The starting design was a 72-residue minibinder of three helices, modelled against an ACT domain-containing protein from Nitrososphaerota. Its first and third helices lay across a target helix and the neighbouring strands.

Target sequence: MQETFITFTAYIKYMYSQTFSVPHAVREVIGSNTLFFQALSTGIANYTALAQKIKPEVEKLTKSEVNVNTLVVAIKRFADSLDGNDYEFHPIFDGIRMTLTGSIIDIDFHETDDAYQVLDEIFELGSGYNMFRTNKQIRLFAEDMDEIRSMFKSSHKGATGEIKDGLSKITITVQSDKENTYEVLSIVLSILHNNRIPLYNAFFTQNEIVLILGMDDAAKAYEVIREKLYSHD

Starting binder sequence: GLSKARRRIIANRIAEFLEDSHERRGGDEEDQRMFERLQELLDEAIESDDPDEATAAMEEFLTAFNAYLSSQ

On binder helix 1, R6 and R13 formed salt bridges with target E183, while I10, I14 and F17 followed the target helix from E183 to L192. On helix 3, M58, L62 and F65 covered a patch formed by target Y182, L189 and F204, and L69 and S70 reached the strands around target N201.

The structures and outcomes here were all computed, with no measured affinities behind them. Each trial mutated the best design so far, called the template, and was compared with it. Mutations always refer to the binder.

## Trial 1: N66Q

N66, on helix 3, only grazed target N201, A202 and F203. With glutamine there, the modelled interaction became much stronger, and this variant became the template. The pose shifted, and Q66 rested against target F132 and F203 and hydrogen-bonded to the backbone of A202. The extra methylene probably let the amide reach a strand that asparagine was too short to engage.

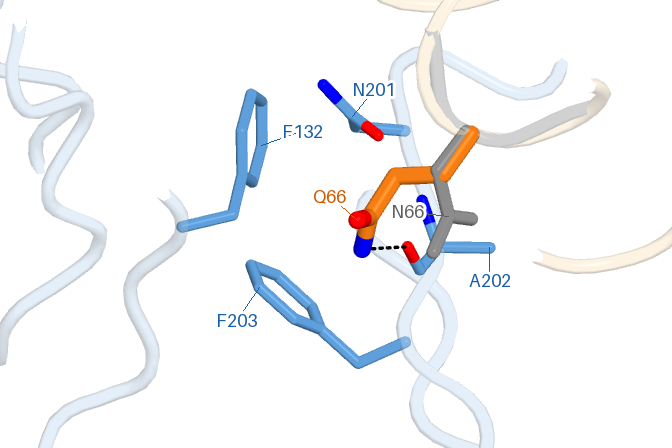
N66Q beside target F132, N201, A202 and F203, with the old side chain gray, the new one orange and target residues blue. Throughout, dashed lines are the polar contacts of just the one model drawn; some don't hold up in repeat predictions, and the text doesn't count them.

## Trial 2: F17M

F17, on helix 1, sat among target L189, L192, H193 and L199. Methionine made the predicted interaction much weaker, so the template stayed. In a shifted pose, M17 kept the other neighbours but lost L192. A thin, flexible chain probably fills this largely hydrophobic site less well than a ring.

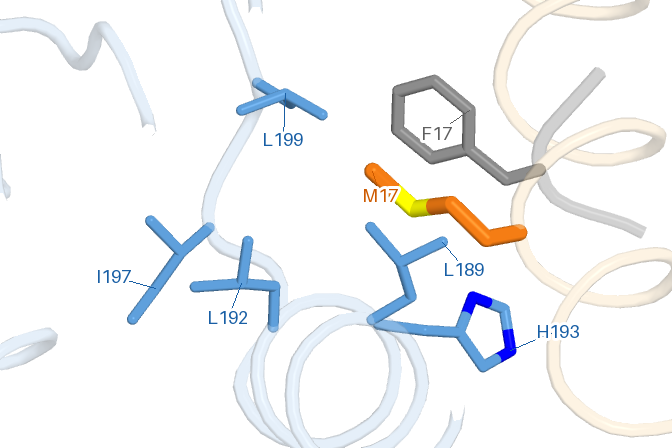
F17M among target L189, L192, H193 and L199.

## Trial 3: G1S

G1, at the binder's amino terminus, brushed target E179. The modelled interaction was essentially unchanged by serine, which was not kept. S1 touched E179 just as lightly, suggesting that its hydroxyl had little to do.

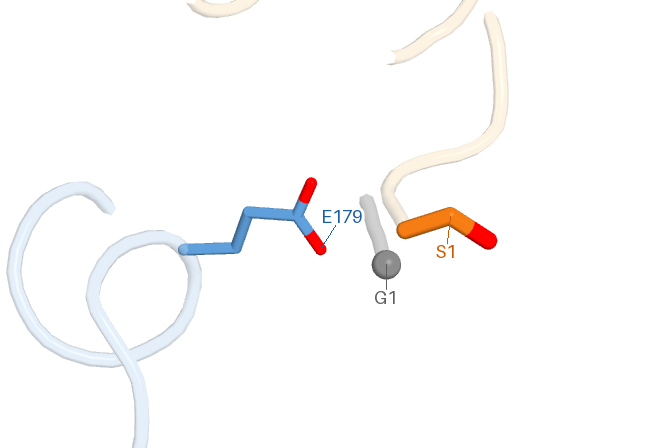
G1S beside target E179.

## Trial 4: E16Q and S70E

E16, on helix 1, lightly touched target H193. S70, on helix 3, lay against target F132 and hydrogen-bonded to N201 and, through its own backbone, to R139. Together the mutations greatly weakened the modelled interaction and were dropped. Q16 settled against H193, but E70 only skimmed serine's partners, and binder Q66 lost its bond to target A202. A longer, charged residue may fit poorly at position 70, although neither mutation was tested alone.

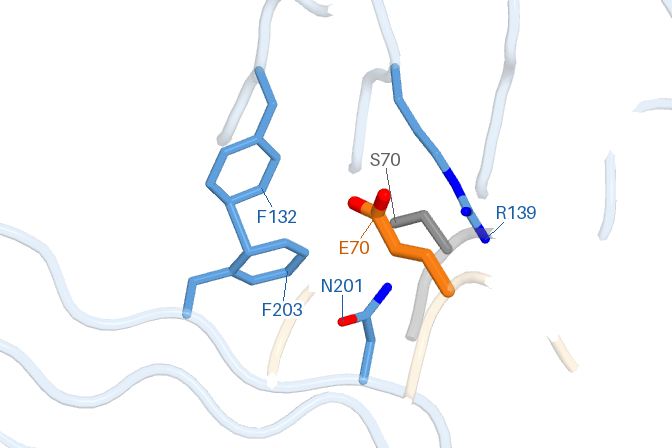
S70E near target F132, R139, N201 and F203.

## Trial 5: F17R

Arginine replaced the ring that contacted target L189, L192, H193 and L199. The predicted interaction was far weaker, and F17 stayed. No reliable pose emerged, so the new contacts are unknown, but burying a charge among leucines would probably be costly.

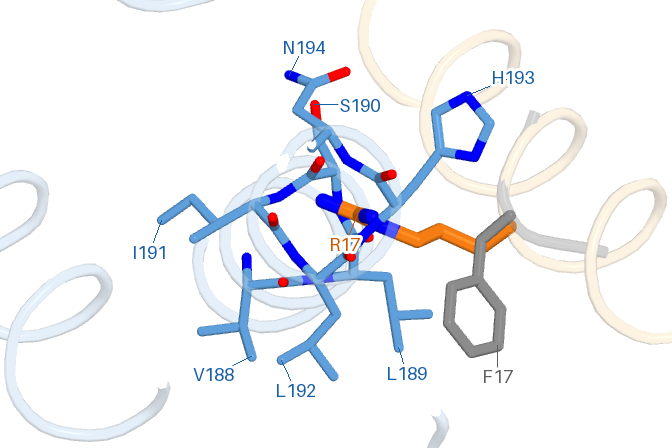
F17R laid onto the template's pose, near target L189, L192 and H193.

## Trial 6: R13L and F17Y

R13 hydrogen-bonded to target S186 and lay along S186, I187 and S190, while F17 occupied the leucine-lined site a turn away. This pair gave a weaker modelled interaction and was not adopted. As the pose shifted, L13 touched target F37, S186 and S190 but lost I187 and the hydrogen bond. Y17 bonded to the backbone of target L199 but lost L192. The new contacts apparently did not repay the losses, though the cost cannot be divided between the mutations.

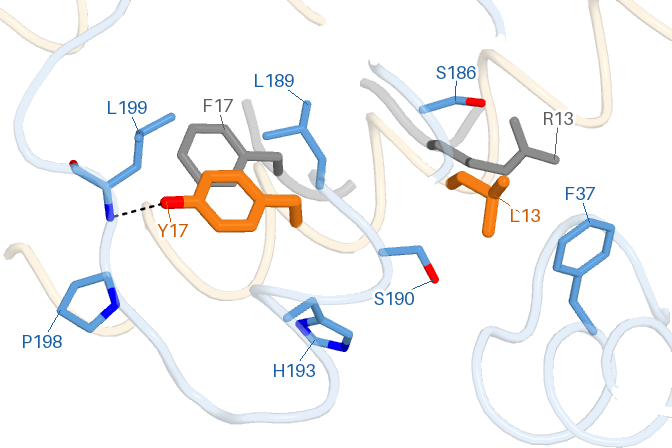
R13L and F17Y with target F37, S186, L189, S190, H193 and L199.

## Trial 7: A11V and E16T

On helix 1, A11 had no steady contact with the target, and E16 just reached target H193. The modelled interaction got stronger, and both mutations entered the template. The pose moved and T16 leaned on H193, while V11 still had no steady partner. Threonine's compact, uncharged side chain may sit better against the histidine ring, but this trial did not separate the two changes.

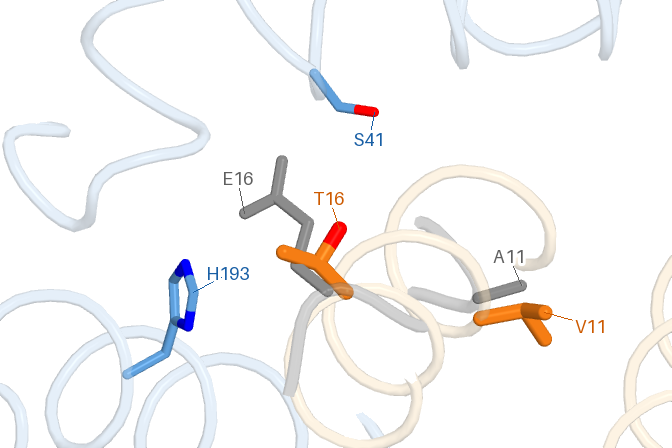
E16T and A11V, with target S41 and H193.

## Trial 8: D43F

D43, on helix 2, made no lasting contact with the target. Phenylalanine left the predicted interaction about the same and was not carried forward. F43 did meet target Y11 and I12 in a shifted pose, a reminder that added hydrophobic contact does not always improve a prediction.

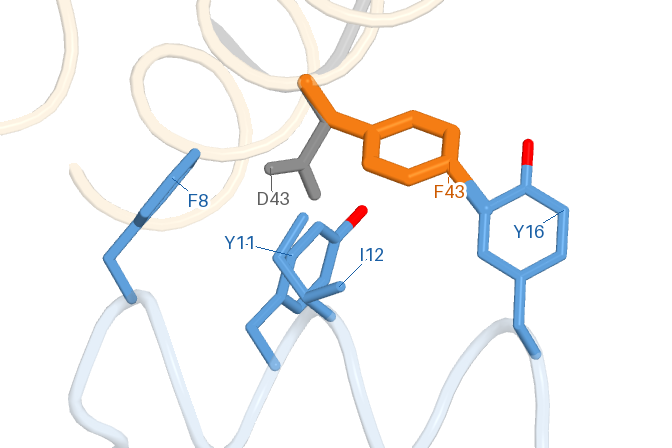
D43F near target F8, Y11, I12 and Y16.

## Trial 9: R13I

In this template, R13 hydrogen-bonded to target S186 and rested on S186 and I187. Isoleucine weakened the modelled interaction sharply, so arginine stayed. The variant could not be placed with confidence. A short, branched hydrocarbon offers neither arginine's reach nor its hydrogen bonding, which may explain the loss.

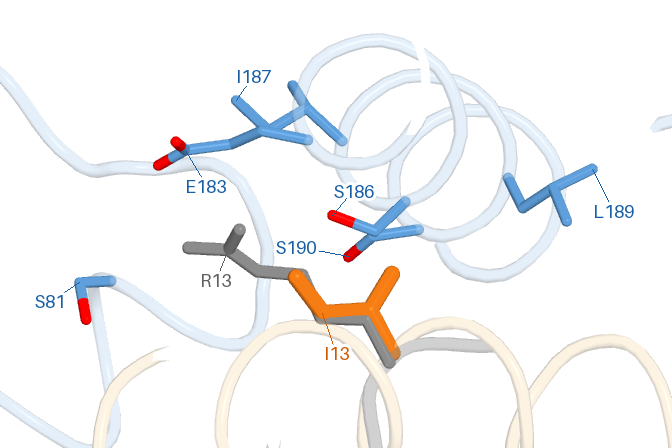
R13I laid onto the template's pose, near target E183, S186, I187 and S190.

## Trial 10: S70N

S70 still touched target F132 and bonded to R139 and N201. With asparagine, the predicted interaction held roughly level, and the template was unchanged. N70 kept F132 and N201, lost R139 and bonded to the backbone of target A202. Meanwhile the pose shifted, and binder Q66 moved its hydrogen bond from the backbone of A202 to that of F204. The exchanges seem to have cancelled out.

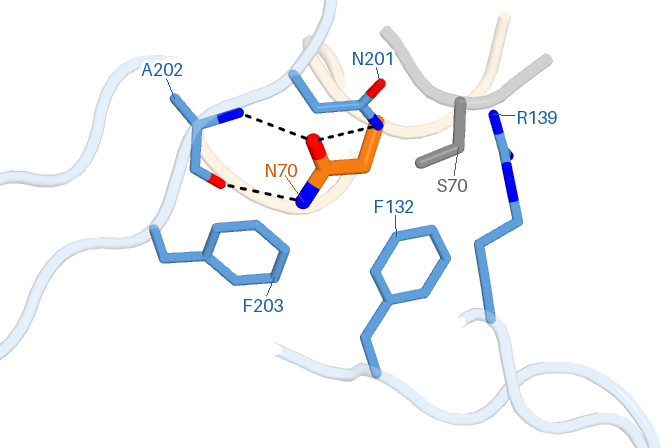
S70N with target F132, R139, N201 and A202.

## Trial 11: R13S

Serine replaced the arginine that spanned target S186 and I187. The result was a much weaker modelled interaction, and the mutation was discarded. In the altered pose, S13 touched only S186, without a hydrogen bond. Polarity alone therefore seemed insufficient, and the position probably needs length as well.

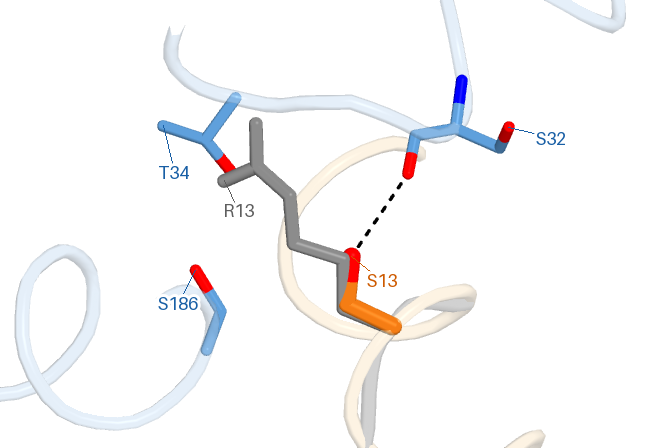
R13S near target S32, T34 and S186.

## Trial 12: R8H

R8, on helix 1, had no consistent target partner. Histidine made no appreciable difference to the predicted interaction and was not kept. Although the pose moved, H8 found no steady partner either, so there was probably little to gain or lose.

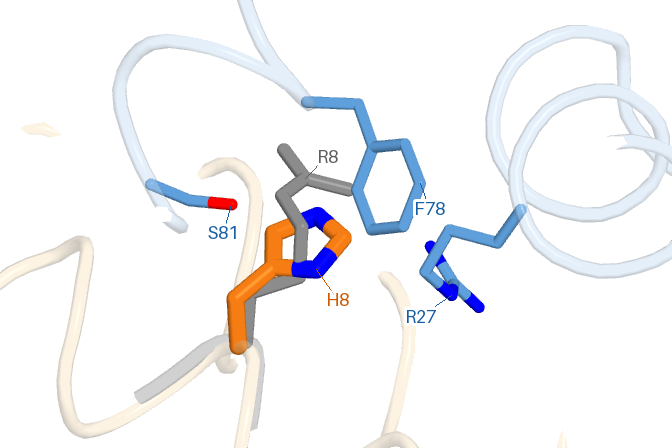
R8H with target R27, F78 and S81.

## Trial 13: A45Y, I46A and S70N

A45 and I46, on helix 2, lacked steady target contacts, while S70 met target F132, R139 and N201. The combination strengthened the modelled interaction and became the template. In a shifted pose, Y45 lay against target Y182, A46 had no steady contact, and N70 and Q66 rearranged as in trial 10. Since S70N alone had changed little, the gain probably involved helix 2. Aromatic contact between the tyrosines is a plausible cause, but A45Y was never isolated.

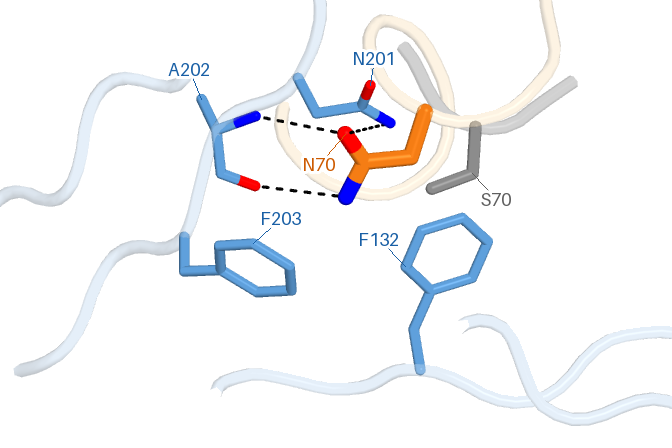
S70N beside target F132, N201, A202 and F203.

## Trial 14: G1S and V11A

G1 grazed target E179, and V11 had no regular target contact. The predicted interaction stayed much as it was, and so did the template. Neither new residue gained a partner, although the pose shifted and binder R6 formed a salt bridge with target D86. That alanine could return at little apparent cost hints that E16T mattered more in trial 7.

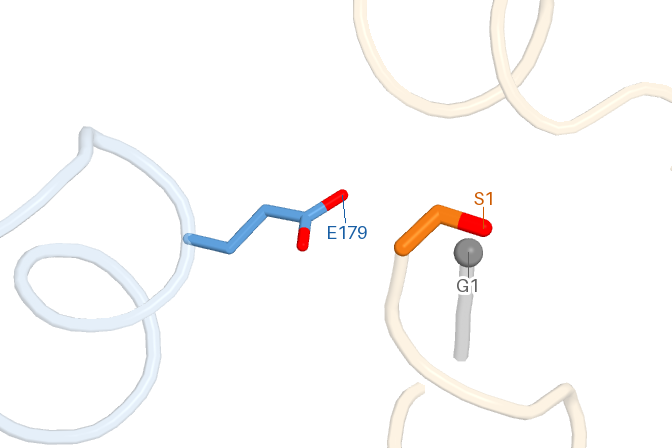
G1S next to target E179.

## Trial 15: D20A

D20, on helix 1, rested against target H193. Trimming it to alanine left the modelled interaction about as strong as before, and the template kept D20. A20 scarcely reached H193 in the shifted pose, which suggests that the aspartate's contact contributed little.

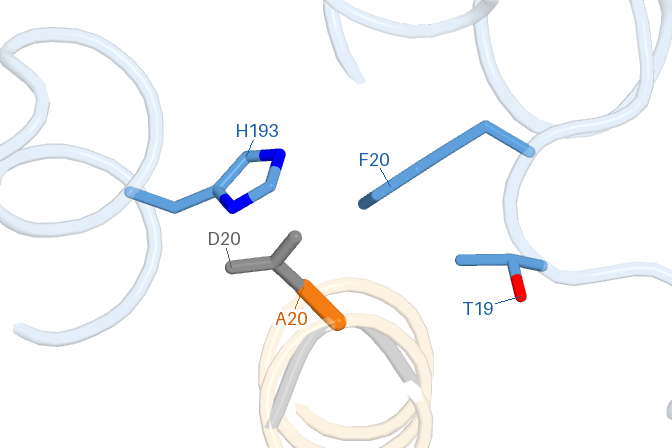
D20A with target T19, F20 and H193.

## Trial 16: Q66R and L69K

On helix 3, Q66 lay against target F203 and F204 and bonded to the F204 backbone, and L69 also touched F204. The modelled interaction became far weaker, and both mutations were dropped. There was no trustworthy pose from which to read contacts. Long, positively charged side chains may suit this aromatic surface poorly, but either mutation could have been responsible.

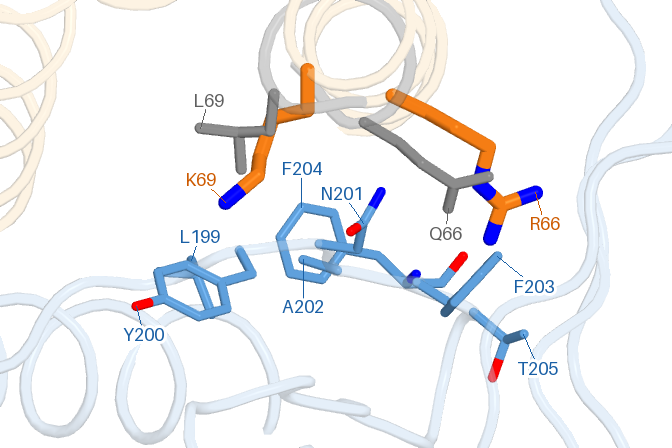
Q66R and L69K laid onto the template's pose, along target L199 to T205.

## The resulting design

The best design came from trial 13 and carried A11V, E16T, A45Y, I46A, N66Q and S70N. Its interface was modelled with confidence, and its predicted interaction was much stronger than the starting design's.

Final binder sequence: GLSKARRRIIVNRIATFLEDSHERRGGDEEDQRMFERLQELLDEYAESDDPDEATAAMEEFLTAFQAYLNSQ

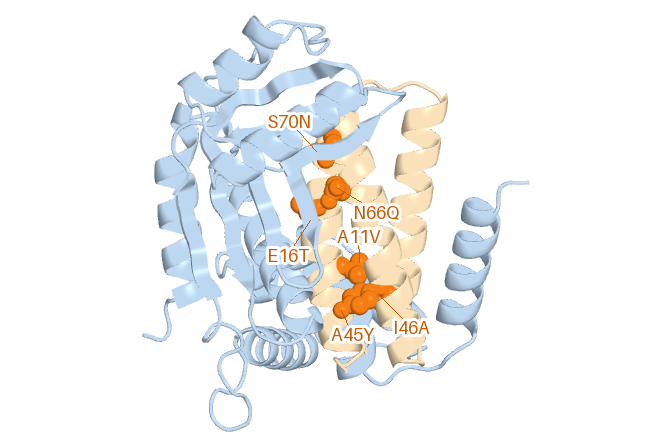
The final complex, with the target pale blue, the binder pale orange and side chains that differ from the start as orange spheres.

## What this target wants from a binder

On helix 1, the predictions favored arginine at position 13, long enough to lie along the target helix and bond to S186, and phenylalanine at 17, among target L189, L192 and L199. On helix 3, they favored glutamine at 66, a neutral amide that reaches the target strand's backbone. Hydrophobic binder residues at 58, 62, 65 and 69 covered the patch around target Y182 and F204, though none was varied alone. Threonine at 16 and tyrosine at 45 were favored only within combinations, and position 70 accepted serine or asparagine.

The predictions disfavored shortening R13 or giving up the ring of F17, as well as every variant that put a charge at 17, 66, 69 or 70. The changes tried at binder positions 1, 8, 20 and 43 made little difference.